Substitutions in a nanobody designed against YjaB

The target is the bacterial putative N-acetyltransferase YjaB.

Target sequence: MIRKFETRDTESIVDVWLSASKLAHPFLSDSFLKKETDNVRNLYLPNAETWVADVDGSVVGFIALLGNEVGGLFVDPHFHGRKLGKALVDQAVSLHGLIELEVFKHNKIGRKFYARYGFEKISEGYNDMSEQFVLRLRYSA

Starting nanobody, numbered sequentially rather than by an antibody scheme: QLQLVESGGGLVQAGGSMRLSCAASRNGVFPYMGWHRQAPGKQRELVAKIDSGIIDYADSVKGRFTISRDNTKNTVYLQMNSLKVEDTAVYYCAAEAWGNGETYWGQGTQVTVSS

Structure prediction before any mutation:
């Protein structure tokens, strides 16, 4: 179910990222999202430790790590409610113990998930490119 | 959290060259790294950026300034050639990390171009 990313998963991950982002980040422009899909494909995945949720041969979720920092956590909306997000975060916690991430302040779906998992807010900041407030969250096992 | 440390500023004669460096305090993936400047009494303006692998320059510095980065050191550089008195400013490094990252700014480094 949870397995390491392979290069052949790239387009599935881009699709998951885009569908999940449209749901979680309605406040972001289409042009920002399009640029970020190119970043996921060409910048982020080549430089990250990524684990995927594979359901019957389909990649439906992923977590991308930069050491103990979560660069991205996304699950296909059709697969929400199956604890796949929890399984992906559990993998990161088992590998790194303490993990941190940033989430858009207006991402209600993500914030609810992280709060339920046990993450705590440690600061608030601003992202000039997206013009959005960002929360920094931390979890320690 | 993330700190950006600029270096390389100072005094230089018009027509001269100078190289600025900015290093991030931790490893990361930075889709955005760039340089801005603020002259006395003026608004801060973009000088050069690397944004998702695409390099852009302000018109006033094209052909004279070159931005580059070394991902192994999380460092961005600004090579400034053919300097003019009008390039005198405090130069600020900026970066954004992957994953909805906050924009981080350096403290700034003074560049003074004398005639």
């Amino acid at each position: 179910m949870i397995r390491k990313f392979e290069t052949r998963d790239t387009e599935s991950i881009v699709d998951v990222w885009l569908s999940a982002s449209k749901l979680a980040h309605p406040f972001l422009s289409d042009s920002f999202l399009k640029k970020e899909t190119d970043n996921v494909r060409n910048l982020y995945l080549p430089n990250a430790e990524t684990w995927v949720a594979d359901v019957d041969g389909s990649v439906v979720g992923f977590i991308a790590l930069l050491g103990n920092e979560v660069g991205g956590l996304f699950v296909d909306p059709h697969f929400h409610g199956r604890k796949l997000g929890k399984a992906l975060v559990d993998q990161a916690v088992s590998l790194h113990g303490l993990i941190e991430l940033e989430v858009f302040k207006h991402n209600k779906i993500g914030r609810k998930f992280y709060a339920r998992y046990g993450f705590e807010k440690i600061s608030e900041g601003y992202n000039d490119m997206s013009e959005q407030f960002v929360l920094r969250l931390r979890y320690s096992a | 959290q993330l700190q950006l440390v600029e270096s390389g500023g100072g005094l230089v004669q018009a027509g001269g060259s100078m190289r600025l460096s900015c290093a991030a305090s931790r490893n990361g993936v930075f889709p955005y790294m760039g340089w801005h400047r603020q002259a006395p009494g003026k608004q801060r303006e973009l000088v050069a950026k690397i944004d998702s692998g695409i390099i852009d320059y302000a018109d006033s510095v094209k052909g004279r300034f070159t931005i580059s980065r070394d991902n192994t050191k999380n460092t961005v550089y600004l090579q400034m050639n053919s300097l003019k008195v009008e390039d005198t400013a405090v130069y600020y490094c900026a970066a954004e990390a992957w994953g909805n990252g906050e924009t981080y700014w350096g403290q700034g480094t003074q560049v003074t171009v004398s005639s």

All structures and changes in binding are computational predictions, not laboratory measurements.

Design 1 carries p.Gly99Asp in CDR3, which on this prediction would make binding weaker than that of the starting nanobody, the initial reference. The glycine only grazes target Gly71, and the variant cannot be placed reliably on the target. A carboxylate near target Glu102 may be repelled, although the contacts do not establish this.

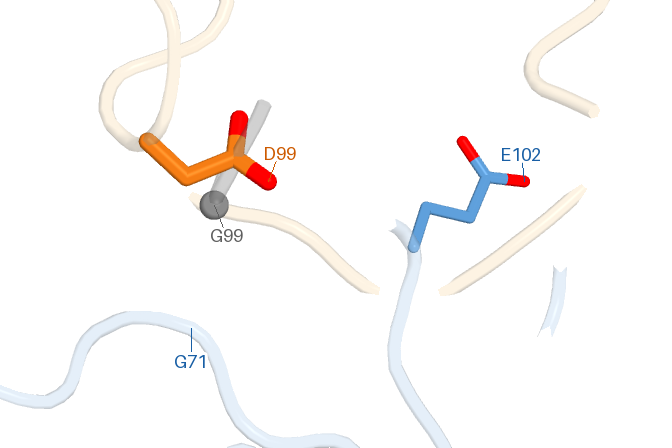
The p.Gly99Asp site with target Gly71 and Glu102, with the old side chain in gray, the new one in orange and target residues in blue. Throughout, dashed lines are the polar contacts of just the one model drawn; the discussion ignores those that don't recur across predictions.

Design 2 combines p.Arg26His in CDR1 with p.Thr103Leu in CDR3, and its modelled interaction loses strength against the reference. Binder Arg26 forms a salt bridge with target Glu69, despite lying near target Arg136. Binder Thr103 pairs backbones with target Tyr126, rests against Asp128 and hydrogen-bonds to that residue's backbone. The variant's pose is uncertain, but histidine is mostly neutral and leucine has no hydroxyl, so either could remove a polar contact.

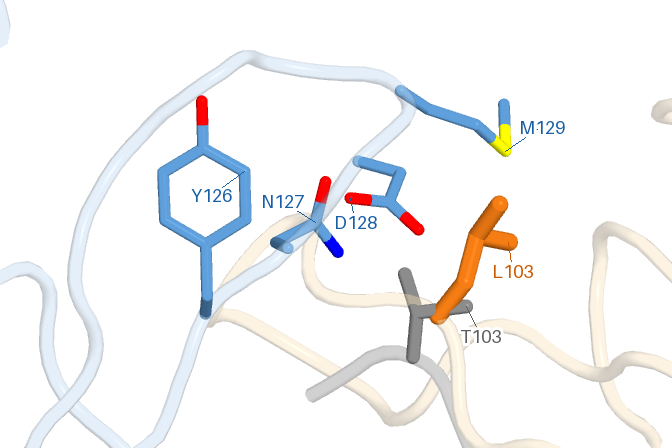
The p.Thr103Leu site with target Tyr126 to Met129, the variant superposed on the reference pose.

Design 3, with p.Asn100Ser and p.Thr103Ile in CDR3, is predicted to bind the target worse. Binder Asn100 hydrogen-bonds to the backbone of target Glu102 and touches Phe104. Serine may be too short to do so, while isoleucine lacks the threonine hydroxyl. No dependable pose emerges, and the two effects cannot be separated.

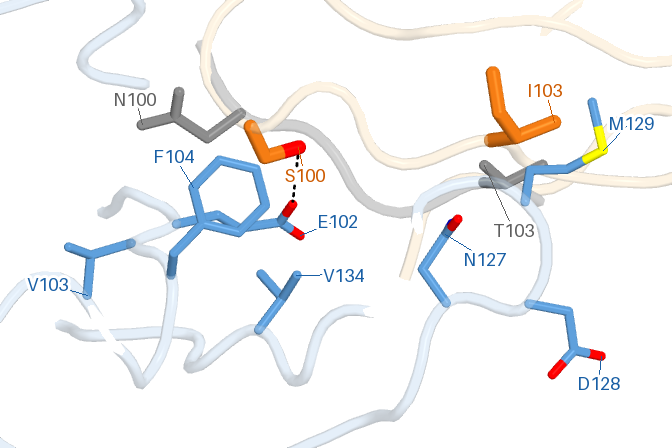
The p.Asn100Ser and p.Thr103Ile sites with target Glu102, Phe104, Asp128 and their neighbors.

In design 4, p.Glu96Leu and p.Trp98Asp in CDR3 are expected to make the nanobody a looser binder than the reference. Binder Glu96 contacts target Met129 and hydrogen-bonds to its backbone, while binder Trp98 lies against target Tyr44, Ala48, Ala64, Leu66 and Gly71. The new contacts are unresolved. A small charged residue seems ill suited to the tryptophan's largely nonpolar site, although losing the glutamate's hydrogen bond may also matter.

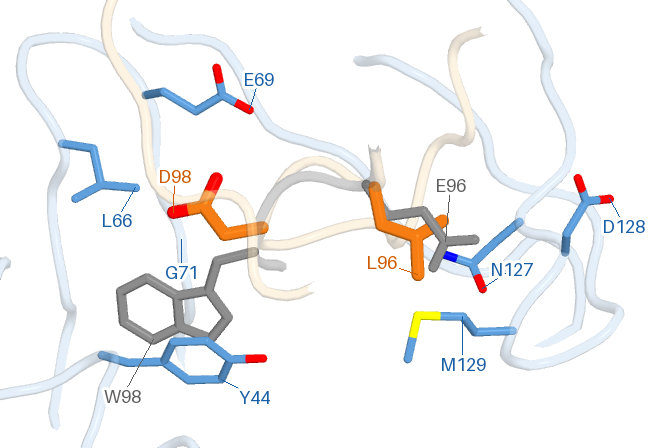
The p.Glu96Leu and p.Trp98Asp sites with target Tyr44, Leu66, Glu69 and Met129, the variant superposed on the reference pose.

Design 5 introduces p.Glu96Asp and p.Trp98Phe, which on this prediction would weaken binding. Both keep the chemical class but shrink the side chain, and the variant has no well-defined placement. Reach toward target Met129, coverage of the Tyr44 and Leu66 surface, or both may be lost.

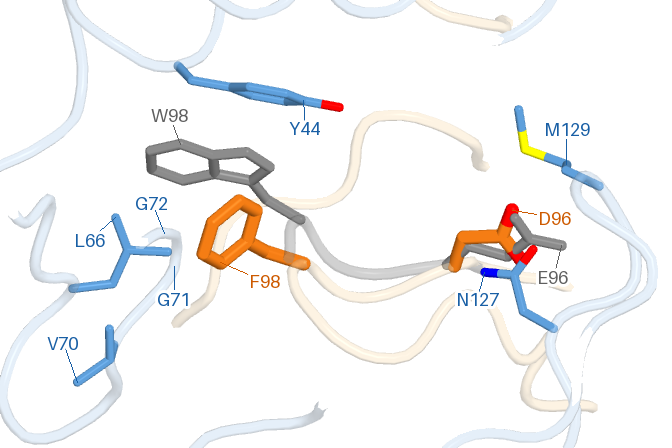
The p.Glu96Asp and p.Trp98Phe sites with target Tyr44, Leu66, Gly71 and Met129.

Design 6 carries p.Asn100Phe, and its computed interaction gains strength over the reference. The hydrogen bond to the backbone of target Glu102 disappears, but the ring keeps contact with Phe104 and reaches Trp17, His25, Phe32 and Glu36. Filling this aromatic-rich pocket apparently outweighs the lost bond. This design becomes the reference.

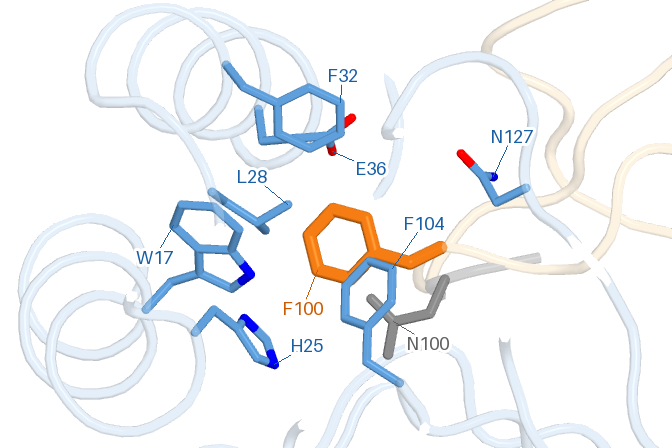
The p.Asn100Phe site with target Trp17, His25, Phe32, Glu36 and Phe104.

Design 7, the p.Ser52Leu variant in CDR2, is predicted to bind the target far worse. The serine sits against target Lys35 and hydrogen-bonds to Asn39. Leucine cannot make that bond and may crowd this polar stretch of helix, though its own position is uncertain.

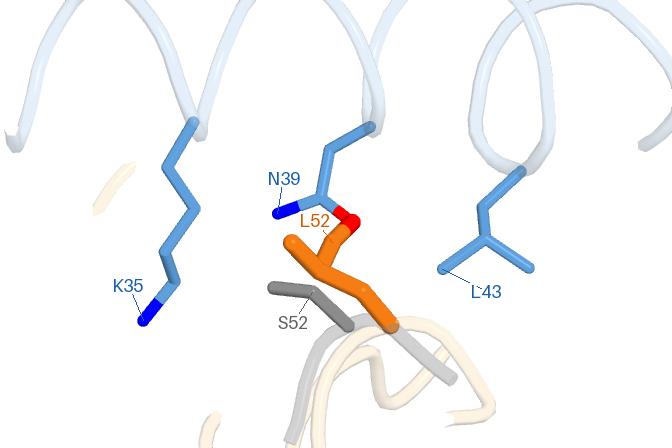
The p.Ser52Leu site with target Lys35, Asn39 and Leu43.

In design 8, p.Gly101Ala in CDR3 is expected to make the nanobody a looser binder than the reference. The glycine backbone hydrogen-bonds to target Asn127. Alanine could in principle do the same, so its methyl group may instead clash or restrict the loop's shape; there is no reliable pose to confirm either.

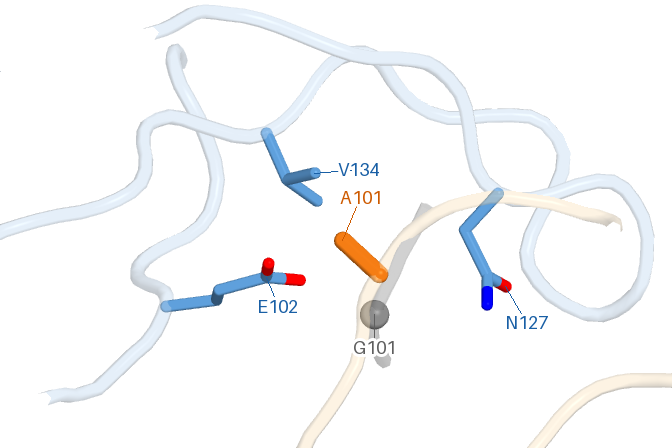
The p.Gly101Ala site with target Glu102, Asn127 and Val134.

Design 9 carries p.Gly99His, which on this prediction would leave binding about the same. The glycine only brushes target Gly71 and Glu102. Histidine lies against target Phe32 and Glu36, hydrogen-bonds to Glu36 and Asn39, and bonds through its backbone to Asn127. The site therefore has room, but the added contacts bring no clear benefit, perhaps because burying polar groups has a cost. The reference keeps Gly99.

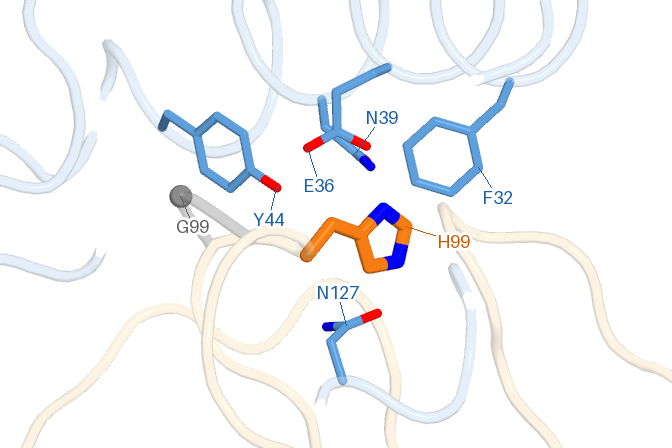
The p.Gly99His site with target Phe32, Glu36, Asn39 and Asn127, the reference binder superposed on the new pose.

Design 10 carries p.Glu102Asp in CDR3, and its modelled interaction loses strength against the reference. Binder Glu102 touches target Gly125 and makes a backbone hydrogen bond to the target's own Glu102, whose negative charge lies close by. The aspartate's contacts cannot be assigned, but it plausibly keeps the repulsion while offering less surface for packing.

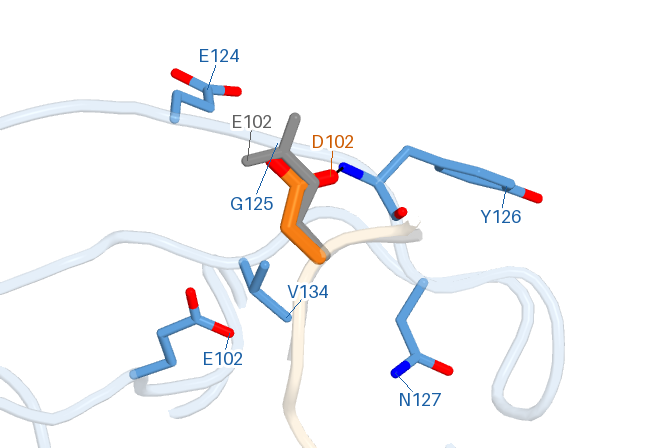
The p.Glu102Asp site with target Glu102, Glu124, Gly125 and Val134.

Design 11, the p.Tyr32Val variant in CDR1, is predicted to bind the target worse. The tyrosine rests on target Met129, and aromatic rings generally pair well with methionine. Valine is probably too short to replace it, although the variant's pose is undetermined.

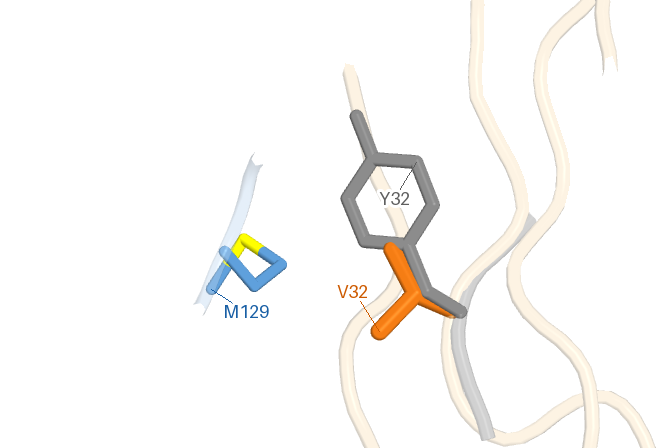
The p.Tyr32Val site with target Met129.

In design 12, p.Glu102Met is expected to make the nanobody a tighter binder than the reference. Methionine retains the backbone hydrogen bond to target Glu102 and the Gly125 contact, and adds packing against Glu102, Glu124, Val134, Leu135 and Arg136. A long, neutral side chain presumably relieves the repulsion while covering more of these strands. Elsewhere, binder Trp98 gains a backbone hydrogen bond to target Tyr44, and binder Tyr104 settles against target Glu102. This design becomes the reference.

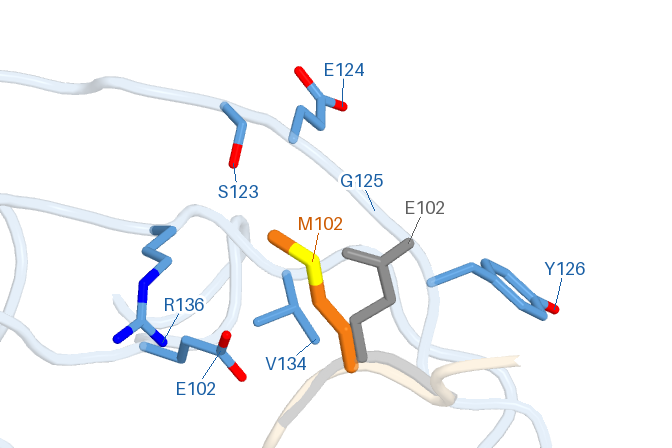
The p.Glu102Met site with target Glu102, Glu124, Gly125, Val134 and Arg136.

Design 13 carries p.Thr103Val, which on this prediction would make binding far weaker. Valine has nearly the shape of threonine, with a methyl group in place of the hydroxyl. Although the variant yields no trustworthy pose, this points to the hydrogen bond to the backbone of target Asp128 as important. Its loss may also have contributed in designs 2 and 3.

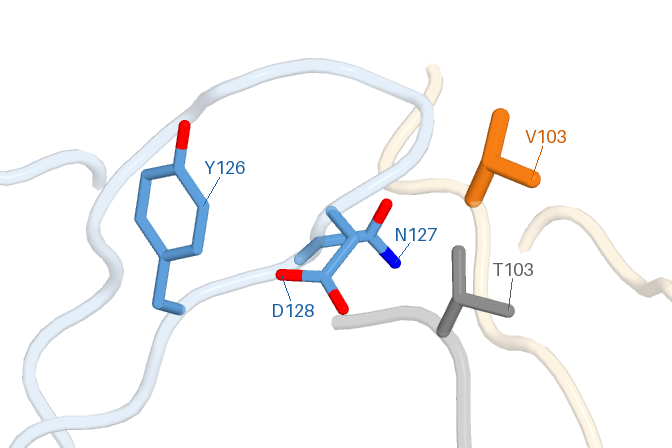
The p.Thr103Val site with target Tyr126, Asn127 and Asp128.

Design 14 carries p.Val29Ile in CDR1, and its computed interaction gains strength over the reference. There the valine touches target Leu43 and Tyr44; isoleucine keeps both and extends to Asn47. Binder Trp98 also gains contact with target Ala64, while binder Met102 loses contact with target Leu135. The extra carbon probably improves the fit to this surface, and the design becomes the reference.

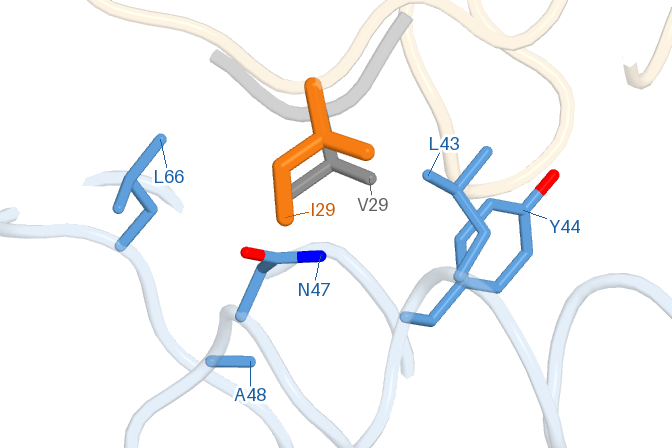
The p.Val29Ile site with target Leu43, Tyr44, Asn47, Ala48 and Leu66.

Design 15, with p.Gly28Ser in CDR1 and p.Ala97Asn in CDR3, is predicted to bind the target better. The glycine scarcely reaches target Leu66, and the alanine has no consistent partner. Both new residues hydrogen-bond to target Glu69, and the asparagine also bonds to target Glu102. Neutral donors seem to suit these carboxylates, though neither substitution can be credited alone. Binder Trp98 gains a hydrogen bond to target Glu69, binder Phe100 reaches target Leu33, and binder Glu96 loses its bond to the target Met129 backbone. Both substitutions are retained.

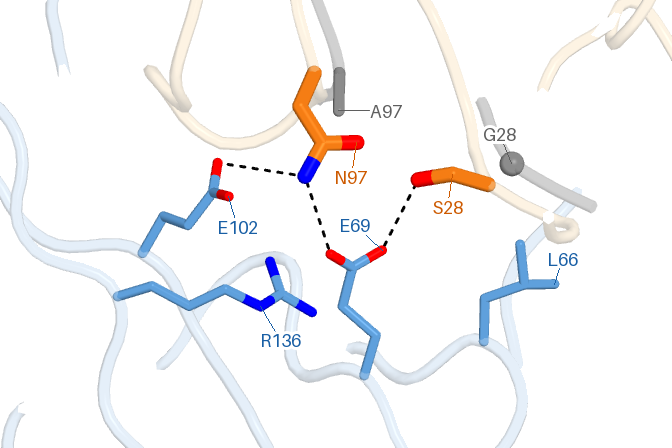
The p.Gly28Ser and p.Ala97Asn sites with target Leu66, Glu69, Glu102 and Arg136.

Design 15 is the best overall and is predicted to bind far better than the starting nanobody, with a confidently modelled interface. It carries p.Gly28Ser, p.Val29Ile, p.Ala97Asn, p.Asn100Phe and p.Glu102Met.

Final sequence: QLQLVESGGGLVQAGGSMRLSCAASRNSIFPYMGWHRQAPGKQRELVAKIDSGIIDYADSVKGRFTISRDNTKNTVYLQMNSLKVEDTAVYYCAAENWGFGMTYWGQGTQVTVSS

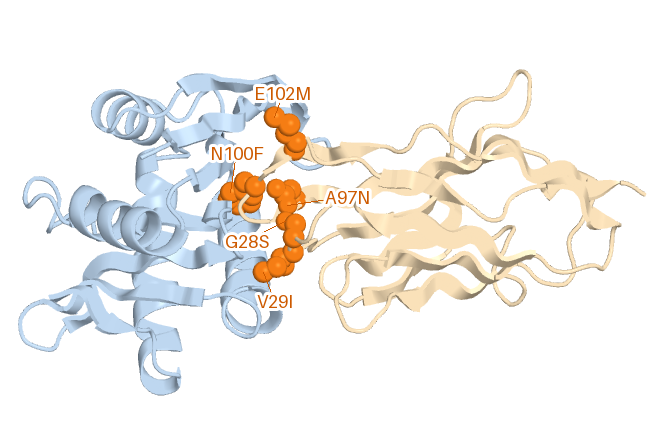
The final complex, with the target in pale blue, the binder in pale orange and side chains that differ from the start as orange spheres.

The predictions favor an interface led by CDR3, with large hydrophobic side chains: Phe100 in the target's aromatic pocket, Met102 across the strands bearing target Gly125 and Val134, and Trp98 against target Tyr44 and Leu66, supported by Ile29 from CDR1. Around these they favor neutral hydrogen-bond donors: Ser52 facing target Asn39, Thr103 facing the target Asp128 backbone, and the Ser28 and Asn97 pair facing target Glu69. An aromatic residue at binder position 32 appears to suit target Met129.

The predictions most strongly disfavor replacing binder Ser52 or Thr103 with aliphatic residues. They also disfavor acidic side chains at binder positions 99 and 102, and even a methyl group at 101. Binder Arg26, Glu96 and Trp98 are reasonable to keep, but each is changed only in combination, so their individual contributions remain uncertain.